Mutating a minibinder against a HEPN domain protein

The target was a HEPN AbiU2-like domain-containing protein from Gammaproteobacteria.

Target sequence: MSQIDTLESFFSETIQKMERQFTSHEFFLKLLHSHQSEYVAALASYSDPMPFRKLHCALTECLKKLDGKSITVQQTNYPSRDIFGIASTTTLWRKK

Starting binder: MSEQLKRLKELVEEKKRRLEEILENVENDEDDEETIRRLFRILFNFYDDDDDSSYSPPAPFSNRSDLLENLRRFLRFLDFIEDIIDRL

Predicted starting complex, target first:
Amino acid sequence: MSQIDTLESFFSETIQKMERQFTSHEFFLKLLHSHQSEYVAALASYSDPMPFRKLHCALTECLKKLDGKSITVQQTNYPSRDIFGIASTTTLWRKK
Amino acid sequence: MSEQLKRLKELVEEKKRRLEEILENVENDEDDEETIRRLFRILFNFYDDDDDSSYSPPAPFSNRSDLLENLRRFLRFLDFIEDIIDRL
């Protein structure tokens, strides 16, 4: 099981901890704080000089797989701070 | 510490060092705000090259105080990552 698959296995429980509506950025922070060693292991698995970007793109694809199942897209290009604290845009999700 | 974790720690340390330099420049008014924003984007690869033009840039900082706050938050985030690495 890959490091990404391991993190994805925590998605269901992590969604349960989120508010009714949440951003992708809020979700990744919750995942990181709940599963610190697994997050860092996944990050370390990239030999790429931009491992944060690679990891978060992969996790975003995992979230998109749940669209229309346990969560649904509420809004795209929603203003939010990313996990680095930088003003950005993200997907706003709603729990089903 | 595994070889993968050593490489990640070195990467985090380098990013922290460069972020601290940027923070000092902003605090001392040594560079203009746009130059600092461009350096920050390069460091964290929101604009790492031209191979994905669909990549959305971060929203501009509204003022210098907001920029400083975000730089400090990112430094704290990297400190947190480094602490996790050190516990593994």
């Amino acid at each position: 099981m890959s490091q990404i698959d391991t993190l994805e296995s925590f998605f269901s429980e992590t969604i349960q901890k989120m508010e009714r509506q949440f951003t992708s950025h809020e979700f990744f922070l919750k995942l990181l704080h709940s599963h610190q060693s697994e997050y860092v292991a996944a990050l370390a698995s990239y030999s790429d000089p931009m491992p944060f970007r690679k990891l978060h793109c992969a996790l975003t694809e995992c979230l998109k797989k749940l669209d229309g199942k346990s969560i649904t897209v509420q809004q795209t290009n929603y203003p939010s701070r990313d996990i680095f604290g930088i003003a950005s845009t993200t997907t706003l999700w709603r729990k089903k | 510490m595994s070889e993968q974790l050593k490489r990640l720690k070195e990467l985090v340390e380098e990013k922290k060092r460069r972020l601290e330099e940027i923070l000092e420049n902003v605090e001392n008014d040594e560079d203009d705000e746009e130059t600092i924003r461009r350096l920050f984007r390069i460091l964290f690869n929101f604009y790492d090259d031209d191979d994905d033009s669909s990549y959305s840039p971060p929203a501009p900082f509204s003022n210098r105080s907001d920029l400083l706050e975000n730089l400090r938050r990112f430094l704290r985030f990297l400190d947190f990552i480094e602490d996790i690495i050190d516990r593994l």

Every structure and binding outcome described here was predicted by computer rather than measured.

1. The starting binder served as the first template. Its Q4, in helix 1, rested against target A44, and the mutation Q4->Y ranked worse. Tyrosine still reached A44, while binder A59 lost contact with target A87. That contact also vanished in later variants that held their rank, so it hardly explained the result.

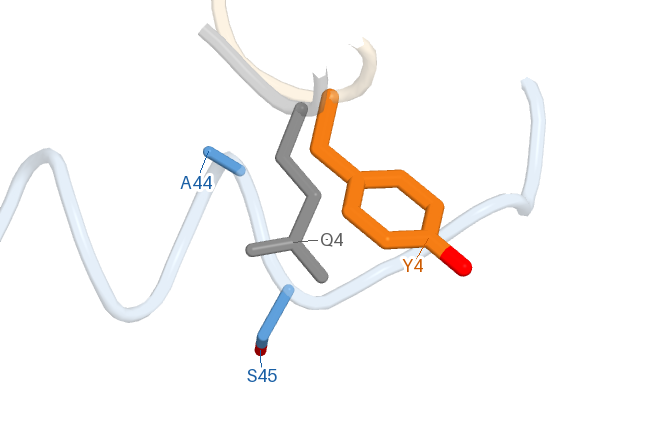
Q4->Y, with the old side chain in gray, the new one in orange, and target A44 and S45 in blue. Each close-up shows one of several predicted models, with close polar atoms joined by dashes; only those that persist from model to model count as bonds in the text.

2. L8->F enlarged a helix 1 leucine that lay against target L43 and A44. Predicted affinity was essentially unchanged. The binder shifted, and the ring additionally reached target V40, P51 and F52. This hydrophobic patch apparently had room for more bulk without rewarding it.

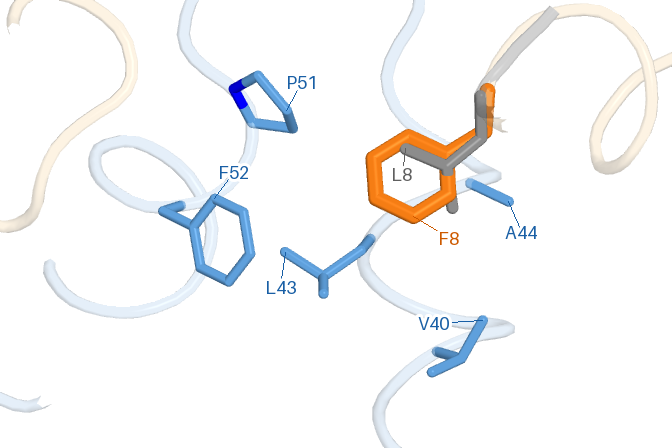
L8->F with target V40, L43, A44, P51 and F52.

3. In helix 2, F46->L replaced a ring that only grazed target D82 and F84. The variant ranked about level with the template. Leucine just brushed target R53, suggesting that this position contributed little in this pose.

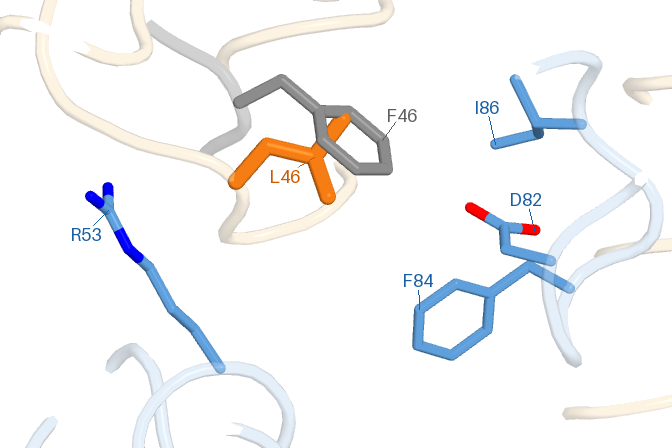
F46->L with target R53, D82, F84 and I86.

4. R87->A removed a helix 3 side chain that hydrogen-bonded to target Q36. The ranking hardly moved. Alanine made no lasting contact, while binder Y47 met target D82. The bond was probably dispensable, as polar contacts that compete with water often are.

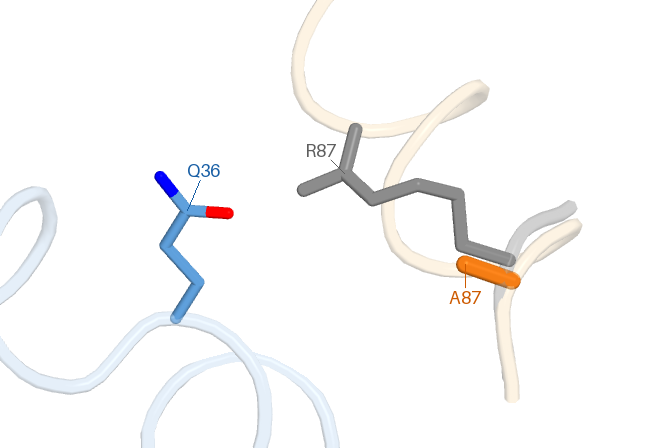
R87->A with target Q36.

5. N70->D put a negative charge on helix 3, where asparagine had hydrogen-bonded to target R81. Predicted affinity increased, and this variant became the template. Aspartate formed a salt bridge with R81 and touched target I86. The pose shifted, bringing binder Y47, R73 and F74 against target F84, G85 and I86, respectively. Charge pairing likely helped seat the binder along this stretch.

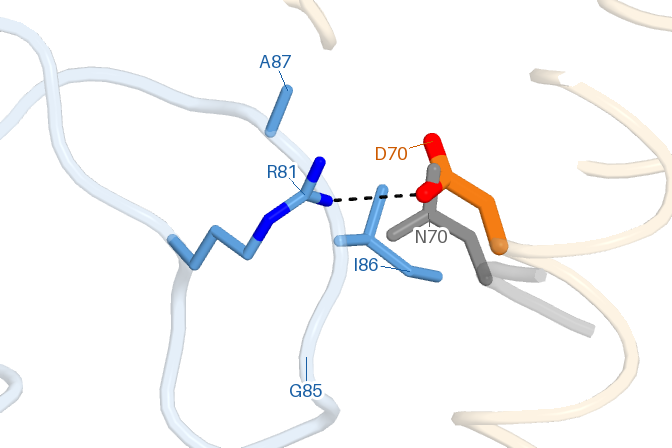
N70->D with target R81, G85, I86 and A87.

6. R7->Y and L8->K changed neighbors in helix 1, where arginine skimmed target S47 and leucine sat against target L43 and A44. The result was a large predicted loss. The binder could not be placed reliably, leaving its contacts unknown. A charged lysine facing a hydrophobic patch was a plausible cause, but neither mutation was tested alone.

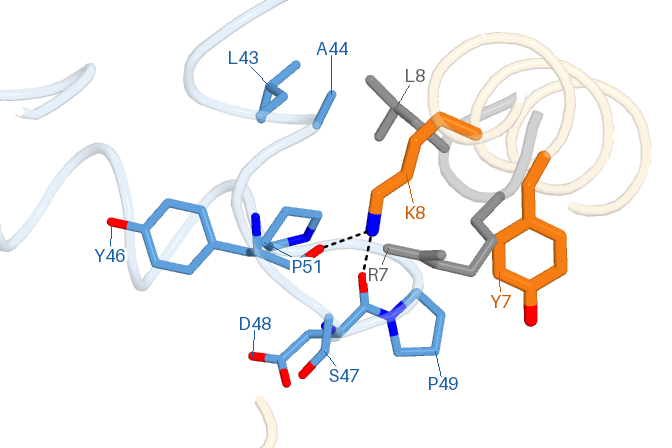
R7->Y and L8->K with target residues including L43, A44, S47 and P51.

7. D50->E lengthened a loop residue in faint contact with target R53 and C57, while F74->M replaced a helix 3 ring lying on target F84 and I86. The pair ranked much like the template. Glutamate found no steady partner, and methionine kept both of the ring's neighbors, suggesting that a flexible hydrophobic chain could serve there.

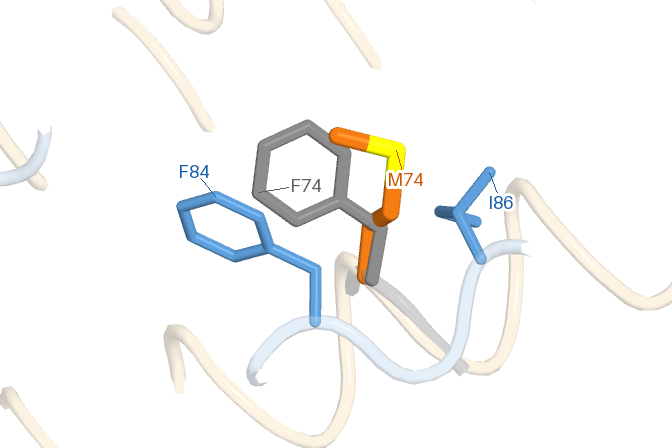
F74->M with target F84 and I86.

8. N45->H altered a helix 2 residue that, in this template, scarcely reached target M50. It came out ahead in the prediction and was carried forward. Histidine settled against M50, its ring probably offering the methionine a broader surface. Elsewhere, binder L11 and V12 gained contacts with target P49 and F52, and binder D52 formed a salt bridge with target K64.

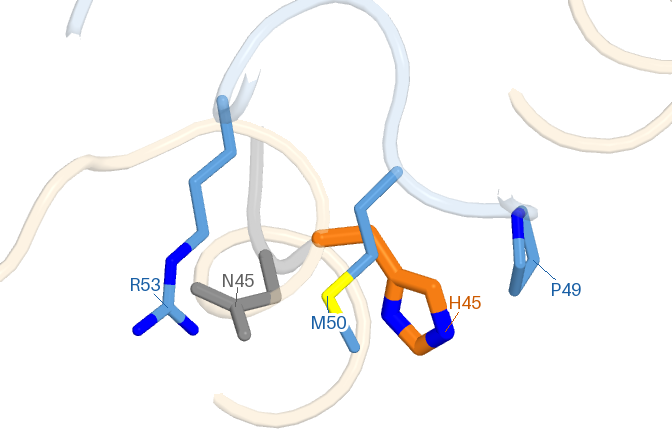
N45->H with target P49, M50 and R53.

9. Q4->E exchanged the helix 1 amide beside target A44 for an acid of similar size. Predicted affinity decreased. Glutamate kept the local contact, but binder V12, D52 and D70 parted from target F52, K64 and I86, respectively. The cost may have been indirect, since nothing at the mutated site explained it.

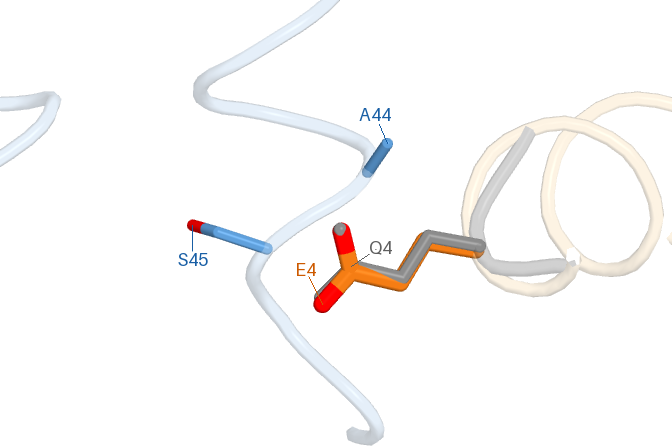
Q4->E with target A44 and S45.

10. F44->Y added a hydroxyl to a helix 2 ring that brushed target M50 and R53, and D48->G removed a loop side chain resting on target C57. There was no clear predicted gain or loss. Tyrosine leaned on M50, glycine made only glancing contacts, and binder D52 lost its salt bridge. Small effects may have cancelled out.

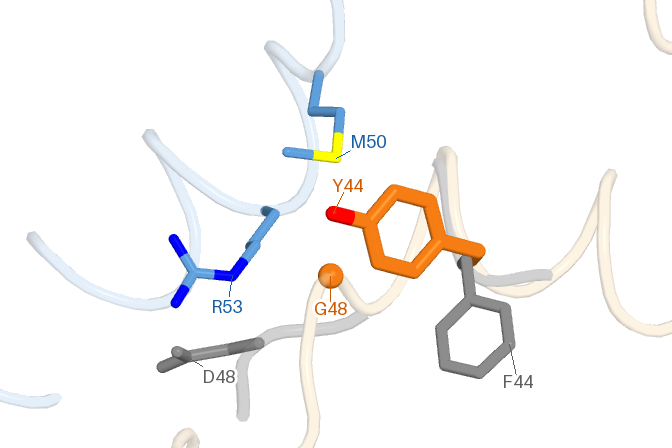
F44->Y and D48->G with target M50 and R53, the old binder overlaid on the new pose.

11. Q4->E, beside target A44, was combined with F80->W in helix 3, where phenylalanine touched target L32, H33 and Q36. The variant ranked better, and both mutations entered the template. Glutamate stayed on A44, while tryptophan kept the old ring's partners and added target Y39. Because Q4->E alone had ranked worse against the same template, the gain likely came from the larger ring covering more of this helical surface.

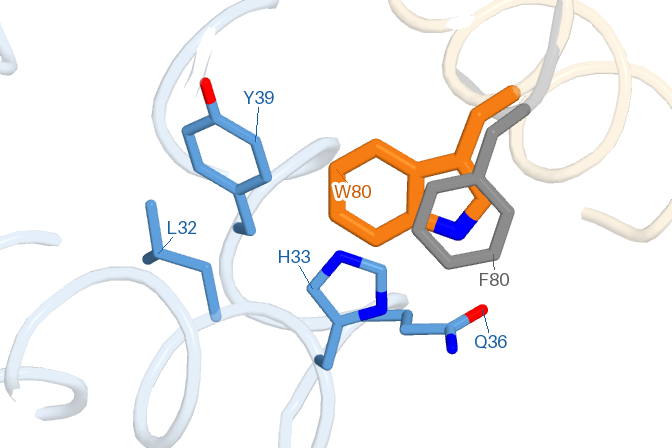
F80->W with target L32, H33, Q36 and Y39.

12. L88->M changed the binder's C-terminal residue, which lay against target S37 and V40. Predicted affinity held steady. Methionine touched the same residues, so the two hydrophobic side chains seemed interchangeable here.

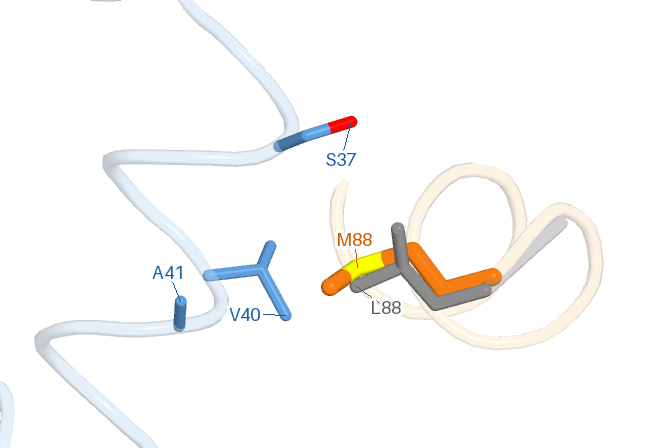
L88->M with target S37, V40 and A41.

13. D48->G was next paired with L88->M. The loop aspartate now formed a salt bridge with target R53 and touched target C57, while leucine still met target S37 and V40. The prediction was roughly a tie. Methionine preserved leucine's contacts and glycine only skimmed R53 and C57, implying that this salt bridge was worth little.

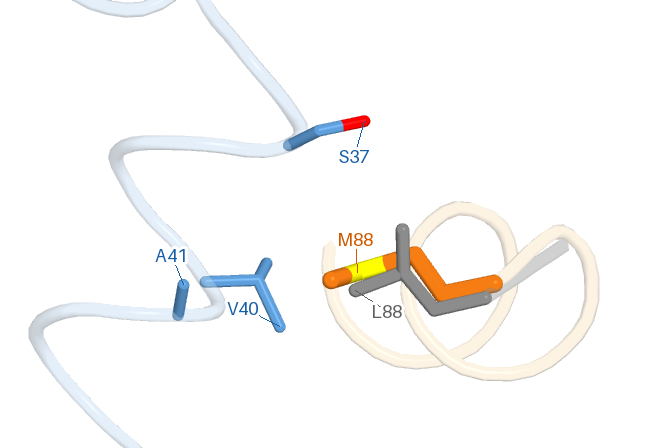
L88->M with target S37, V40 and A41.

14. F46->L returned alongside the loop mutation D49->G. By now binder F46 sat against target F52 and F84, whereas binder D49 only grazed target R53. The variant came out behind in the prediction. Neither new residue held a contact, binder F44 left target M50 and R53, and binder Y47 lost its hydrogen bond to target D82. F46->L had been neutral earlier, so the ring may have mattered more once engaged, or glycine may have loosened the loop.

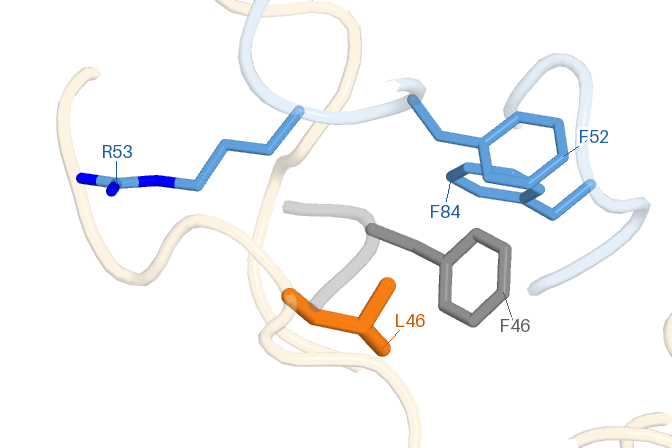
F46->L with target F52, R53 and F84.

15. L11->T replaced a helix 1 leucine touching target P49 and P51. With it, F74->Y modified a helix 3 residue that lay on target F84 and I86 and shared a backbone hydrogen bond with F84. Predicted affinity decreased sharply. Threonine had no stable partner, and tyrosine still touched F84 but lost I86 and the backbone bond. Added polarity at either hydrophobic site could have been responsible, as the effects were not separated.

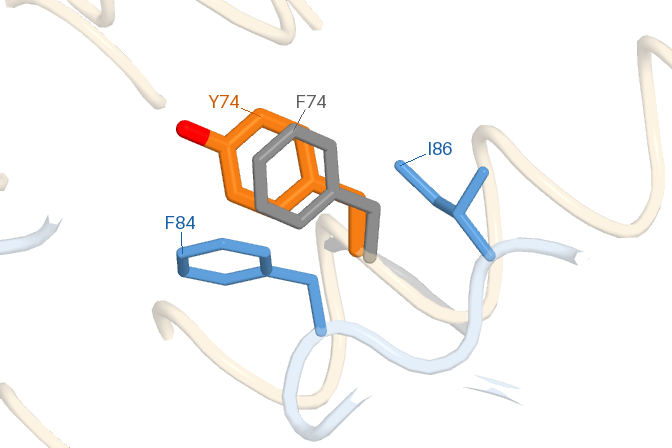
F74->Y with target F84 and I86.

16. D48->E lengthened the loop acid that paired with target R53 and touched target C57. It ranked about the same as the template. Glutamate kept C57 and traded the salt bridge for a hydrogen bond to target T60, again suggesting a tolerant position.

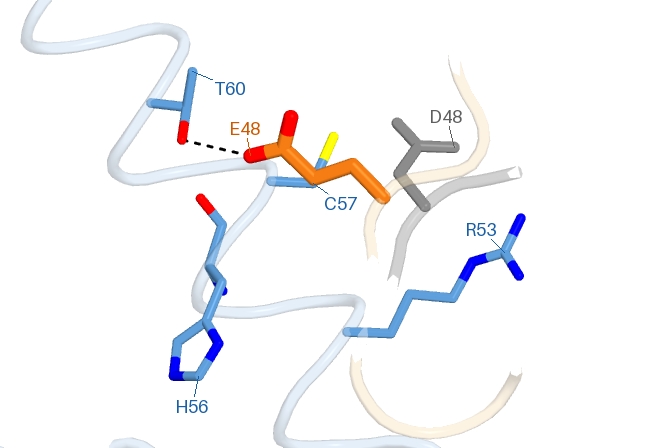
D48->E with target R53, H56, C57 and T60.

The best design was variant 11, carrying Q4->E, N45->H, N70->D and F80->W. It ranked far better than the starting binder, and its interface was predicted with confidence.

Final binder: MSEELKRLKELVEEKKRRLEEILENVENDEDDEETIRRLFRILFHFYDDDDDSSYSPPAPFSNRSDLLEDLRRFLRFLDWIEDIIDRL

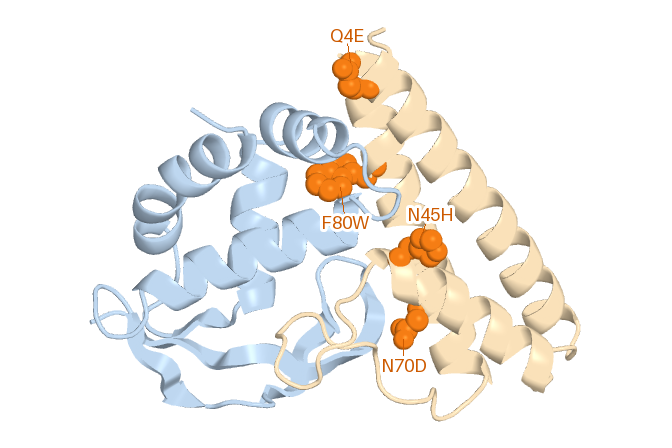
The final complex, with the target in pale blue, the binder in pale orange and the mutated side chains as orange spheres.

Against this target, the predictions favored broad hydrophobic contact and a well-placed charge. The best-supported binder choices were an aspartate at 70 facing target R81, a histidine at 45 on target M50, and a tryptophan at 80 spanning target L32 to Y39. Around them, binder L8 and L11 covered target L43, A44, P49 and P51, while binder F46, F74 and F77 gathered around target F52, F84 and I86. Binder I81 and I84, never varied, extended the surface toward target Y39 and V40.

Hydrophobic replacements were tolerated at binder positions 8, 74 and 88, and the polar contacts at 48 and 87 appeared optional. The predictions disfavored tyrosine or glutamate alone at position 4, even though glutamate stayed in the best design. They also argued against charged or more polar side chains at 8, 11 and 74, and against trimming F46 and D49 together, although those warnings all came from paired mutations.